Scientist: The target is a YhcH/YjgK/YiaL family protein from Lactobacillaceae, and its site is a patch of strands and neighbouring loops. The binder is a 92-residue minibinder.

The target sequence is: MMLYATIKNIKKYHLLESKLKMVTDFLDNNDLESIEPGSLKIDGDNFFVNVLRYETQDEDKRSWESHDKYLDVHVLLDGTEGLEVTNTSEMNRVEYNDVKDKATLTGDPNVKLTLKPGEMLVCYPDDGHKTGIQVTDTPSNLKKFVFKVKL

The starting binder is: DEDLDEAAEIIAVYLGVDPYEYVEEVIEGMVEYADEHPDISAEELAQYVVKNVAPEVIEETGGDLSVDEQDPEDVMMFYTAVRDAAEYLKEQ

Colleague: Every structure and outcome here comes from computation, with nothing measured. In the starting model, the binder meets the target mainly through helix 4 and the loop before it. Each mutant is compared with the reference, meaning the best design so far.

Scientist: Binder P72, in helix 4, rests against target Y54. What does P72R do?

Colleague: Computed binding goes down. Arginine still lies against Y54, so the contacts don't explain the loss. Proline's rigid ring may suit the beginning of this helix better than a long, flexible side chain.

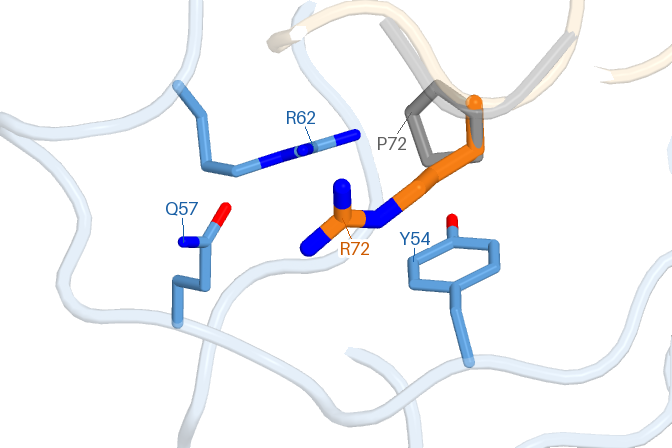
P72R near target Y54, Q57 and R62, with the old side chain gray, the new one orange and target residues blue. Here and below, any dashes link polar atoms that lie close in one sampled model; the description keeps to bonds found in a majority of the models.

Scientist: Binder D74, in the same helix, touches target K100 and forms a salt bridge with it. How about D74E?

Colleague: That is a predicted gain, and the mutant becomes the reference. Glutamate stays against K100 and makes a salt bridge with target K102. Its extra methylene probably gives the negative charge a better reach among these lysines.

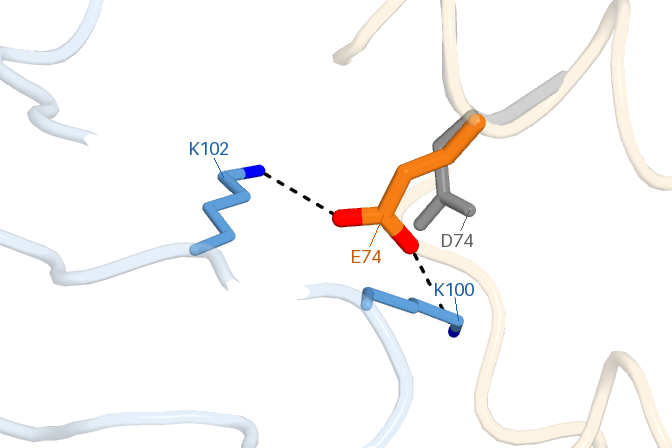
D74E beside target K100 and K102.

Scientist: Further along helix 4, M76 contacts target P37, G38 and L52. What happens with M76V?

Colleague: Predicted binding is improved, so the reference now carries both D74E and M76V. Valine gives up P37, keeps G38 and L52, and adds target N50, while binder P72 also reaches L52. A compact, branched hydrophobic group may let the helix settle more snugly onto the strands.

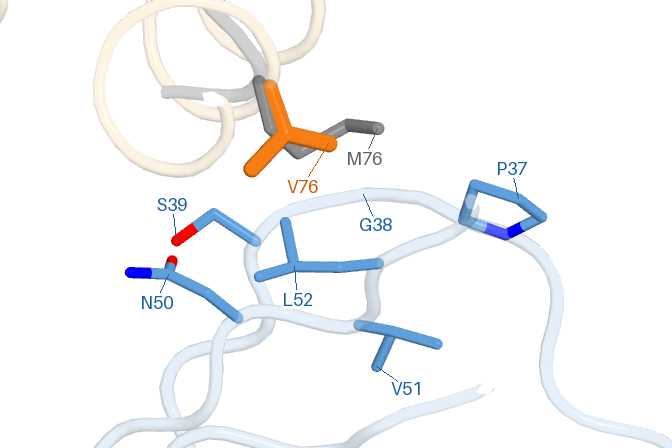
M76V among target P37, G38, N50 and L52.

Scientist: Binder Y79, also in helix 4, only grazes target P37. And Y79F?

Colleague: The substitution is predicted to weaken binding. Phenylalanine has no lasting contact with the target. The missing hydroxyl may matter at this edge of the interface, though such a faint contact explains little.

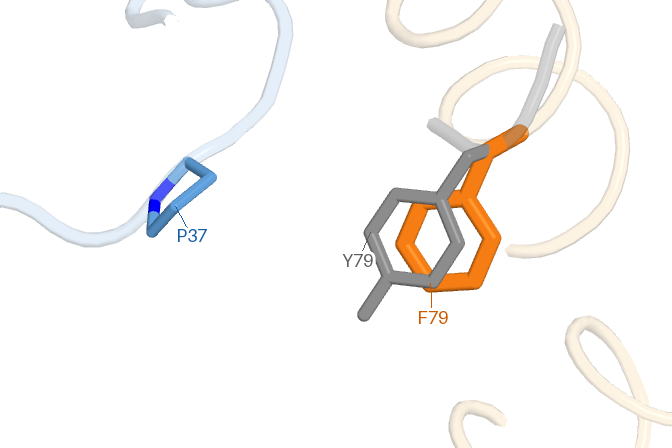
Y79F near target P37.

Scientist: D3, in binder helix 1, makes no consistent contact with the target. What about D3A?

Colleague: It is predicted to be harmless, with no clear gain, so the reference keeps D3. Alanine doesn't engage the target either, which probably explains why removing this charge matters so little.

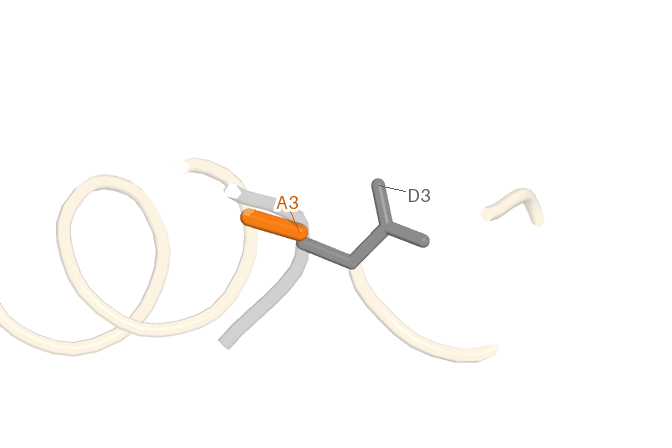
D3A, with no target residue close enough to be drawn.

Scientist: Back in helix 4, V76 sits against target G38, N50 and L52. What does V76G give?

Colleague: A large predicted loss. Glycine merely brushes target G38 and S39, and binder M77 loses its contact with N50. Methionine and valine both supply hydrophobic bulk, with valine apparently the better fit. Glycine supplies none and may also loosen the helix.

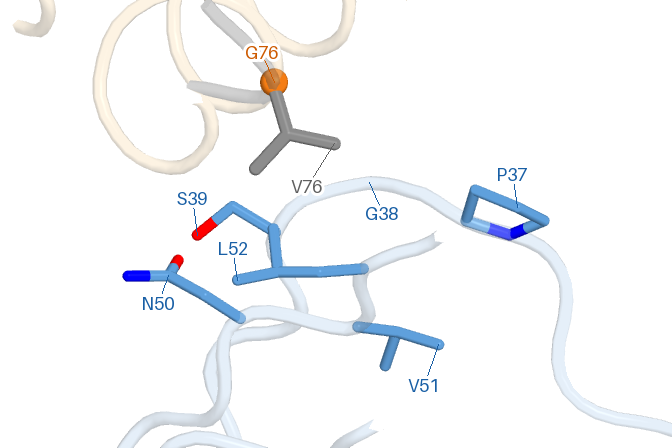
V76G with target G38, S39, N50 and L52.

Scientist: In the binder's loop, S66 makes a backbone hydrogen bond to target K100. How does S66L fare?

Colleague: Computed binding goes down sharply. The backbone bond survives, so the contacts leave this unexplained. One possibility is that the loop's shape needs a small or polar residue here.

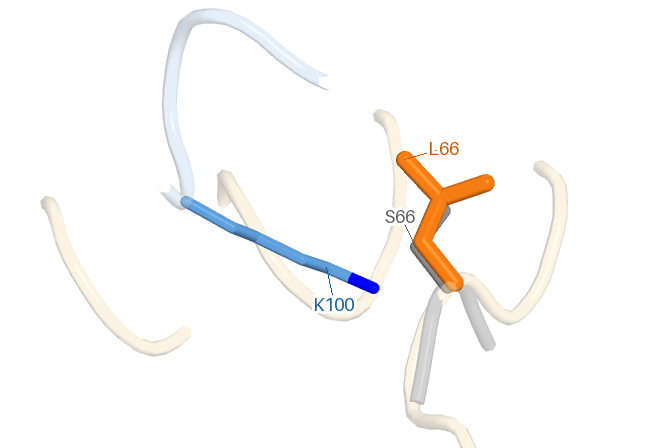
S66L beside target K100.

Scientist: Its neighbour in the loop, V67, has only a glancing contact with target K100. What follows from V67A?

Colleague: Predicted binding is greatly reduced. Alanine holds no stable target contact, and two backbone hydrogen bonds disappear: binder S66 to target K100, and binder Q70 to target R62. Binder M77 also comes away from target F48. Valine probably braces the loop so that other residues can make their contacts.

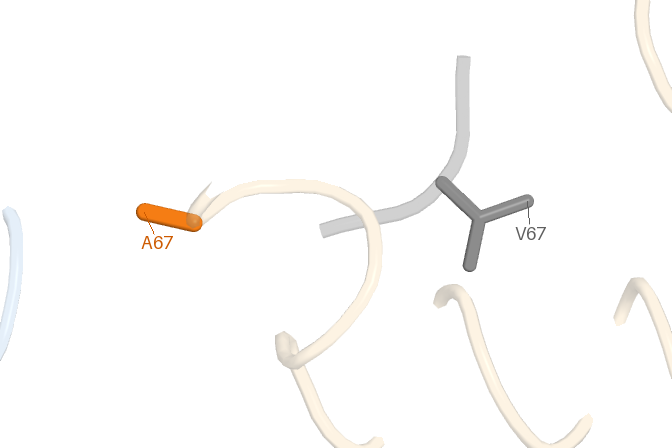
V67A, with the old binder laid onto the new pose and no target residue near enough to be drawn.

Scientist: T80, in binder helix 4, lies against target S39 and hydrogen-bonds to its backbone. What is the result of T80Y?

Colleague: It is predicted to be very harmful. The binder shifts, with tyrosine lying on target P37, G38 and L52 and bonding to the backbone of target R53. Binder Y14 now engages S39, binder Q70 moves its backbone bond from target R62 to Q57, and binder D68 loses its salt bridge with target K102. The ring seems too large for the original arrangement, and the new contacts apparently don't compensate.

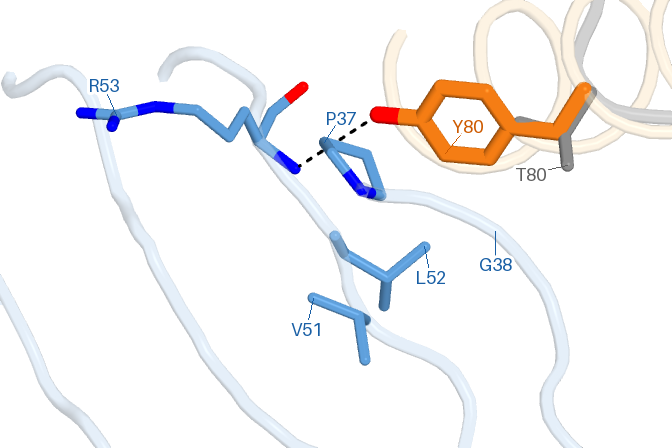
T80Y near target P37, G38, L52 and R53, with the old binder laid onto the new pose.

Scientist: In the reference, M77 of helix 4 leans on target F48 and N50. What about M77G?

Colleague: Predicted binding is essentially unchanged, and the reference keeps methionine. Glycine just skims target S39, and binder E74 loses a salt bridge that it makes with target K100 in the reference. The contacts don't explain this tolerance, but it suggests that methionine's packing adds little overall.

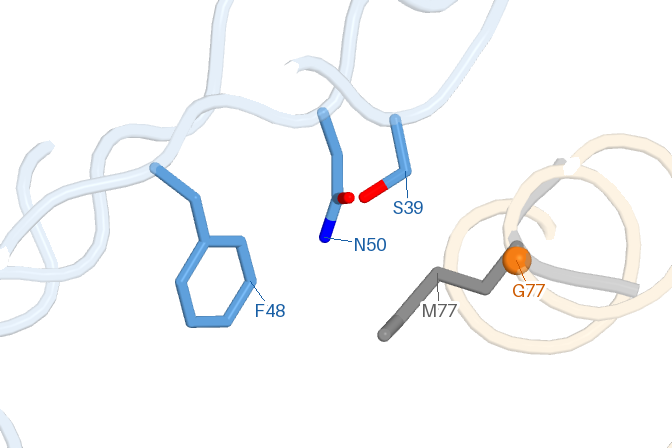
M77G with target S39, F48 and N50.

Scientist: So binder E74 in helix 4 touches target K100 and pairs with the charges of both K100 and K102. What does E74W do?

Colleague: It is predicted to weaken binding greatly. Tryptophan rests on target V99 and K100 but cannot form salt bridges. The binder's loop also loses its S66 bond to target K100 and its D68 bridge to target K102. New contacts appear, from binder Y14 to target S39 and K41 and from binder V17 to target V99, and binder D71 moves away from the like charge of target E65. Even so, both acids fare better than tryptophan, which suggests that charge pairing is what counts here.

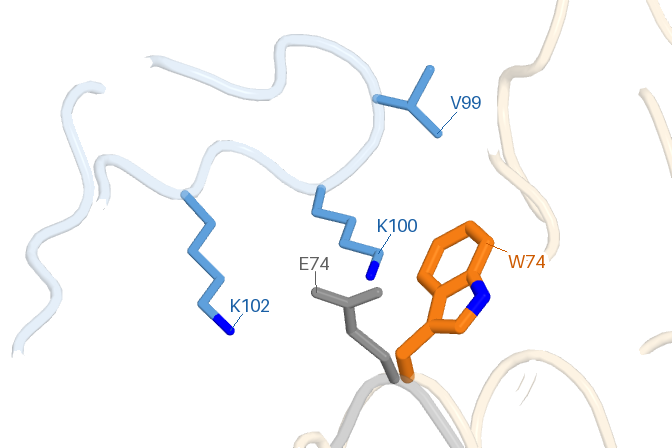
E74W beside target V99, K100 and K102.

Scientist: Next to it in helix 4, E73 fits against target N50, L52 and V146, hydrogen-bonds to N50 and forms a salt bridge with target K148. It also lies near the target's acidic E65 and D72. How does E73W turn out?

Colleague: The predicted loss is large, and the mutant cannot be placed reliably on the target, so there are no new contacts to describe. Glutamate probably acts as an anchor whose fit and polar bonds outweigh the nearby like charges. A bulky, neutral ring is unlikely to reproduce that.

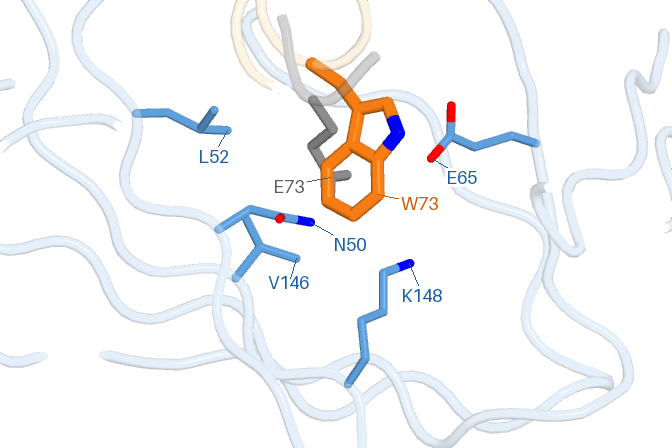
E73W among target N50, L52, E65, V146 and K148.

Scientist: Returning to binder T80, with its hydrogen bond to the backbone of target S39, what happens with T80I?

Colleague: Computed binding goes down steeply. Isoleucine touches target G38 instead, while binder P72 loses target L52 and binder V76 loses target N50. It is branched like threonine but larger and without the hydroxyl, so it probably both forfeits the bond and nudges the helix out of place.

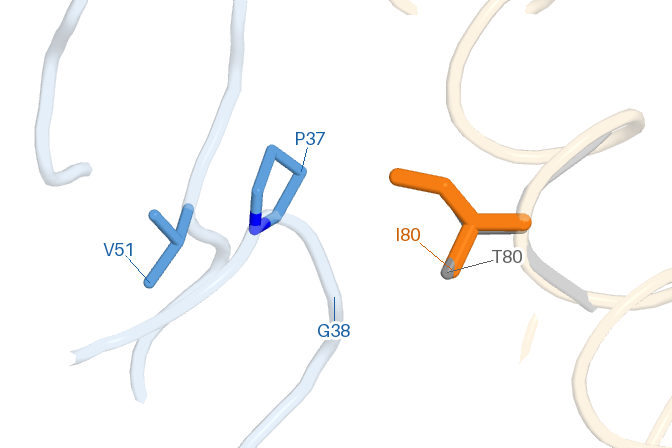
T80I near target P37, G38 and V51, with the old binder laid onto the new pose.

Scientist: And T80A, at that same contact with target S39?

Colleague: Predicted binding is reduced, though less than with tyrosine or isoleucine. Alanine scarcely reaches S39, and the hydrogen bond is gone. Together, these substitutions suggest that losing the hydroxyl has a cost and that extra bulk adds to it.

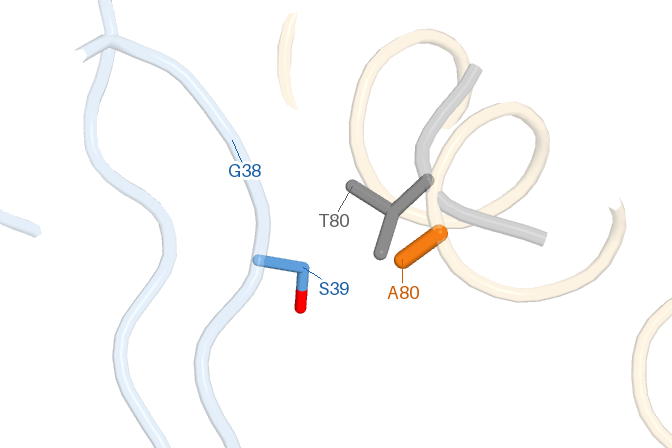
T80A beside target G38 and S39.

Scientist: D71, in the binder's loop, forms a salt bridge with target K102 and sits near the negative charge of target E65. What does D71E bring?

Colleague: A predicted loss. Glutamate pairs with target R62 instead and remains close to E65, while binder D68 also loses its bridge to K102. The longer side chain seems to redirect the charge and disturb the acids gathered around that lysine. The same lengthening can evidently suit one position, 74, and not another nearby.

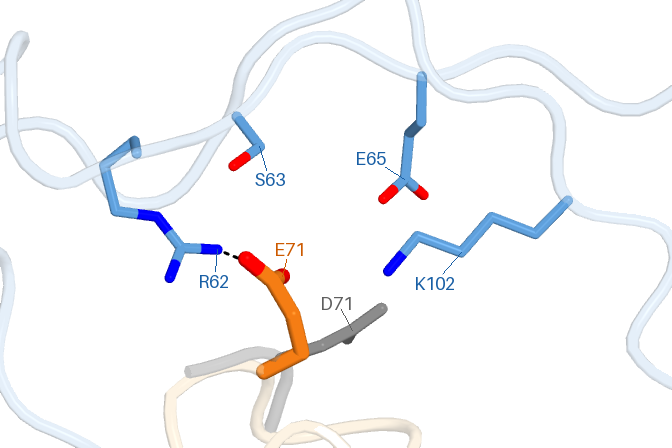
D71E with target R62, E65 and K102.

Scientist: R83, in binder helix 4, has no persistent target contact. What about R83M?

Colleague: That substitution is predicted to be harmful. Methionine also stays out of regular contact, and binder Q70 gains a hydrogen bond to target Q57, so the contacts don't account for the loss.

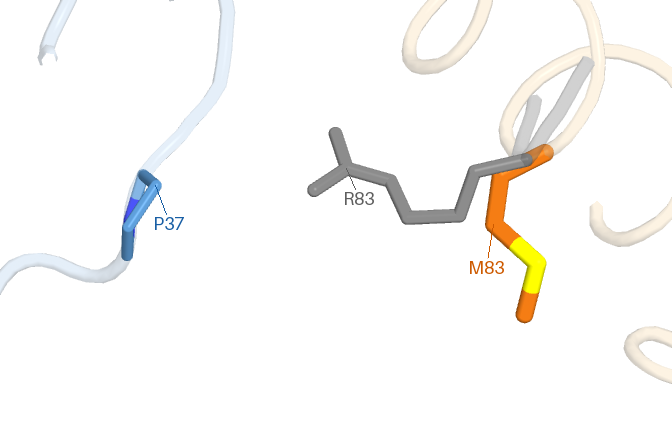
R83M near target P37.

Scientist: Which design comes out best overall?

Colleague: The one carrying D74E and M76V. Its predicted binding is greatly improved over the start, and its interface is modelled with confidence.

Its sequence is: DEDLDEAAEIIAVYLGVDPYEYVEEVIEGMVEYADEHPDISAEELAQYVVKNVAPEVIEETGGDLSVDEQDPEEVVMFYTAVRDAAEYLKEQ

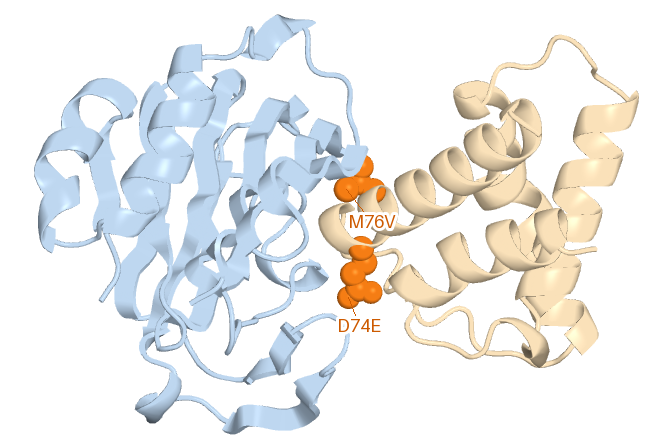
The whole final complex, with the target pale blue, the binder pale orange and the side chains from D74E and M76V as orange spheres.

Scientist: What does this target want from a binder?

Colleague: The predictions favor a helix seated closely on the target's strands, with acidic side chains facing its lysines. Binder E73 appears central, reaching target N50 and K148. At binder position 74, glutamate is preferred for pairing with target K100 and K102, while the shorter aspartate is preferred at 71, where it joins binder D68 around K102.

Along the binder's helix, they favor proline at 72 against target L52 and Y54, a compact hydrophobic valine at 76 against target G38, N50 and L52, and threonine at 80 to bond with the backbone of target S39. They also favor keeping binder S66 and V67 in the loop, along with Y79 and R83, although these side chains show little direct contact. Binder positions 3 and 77 tolerate alanine and glycine respectively.

The changes to avoid in the binder, by these predictions, are bulky neutral rings in place of the acids at 73 and 74, removing the side chain at 76, losing the hydroxyl at 80, especially with added bulk, and substitutions that disturb the loop's backbone bonds to target K100 and R62.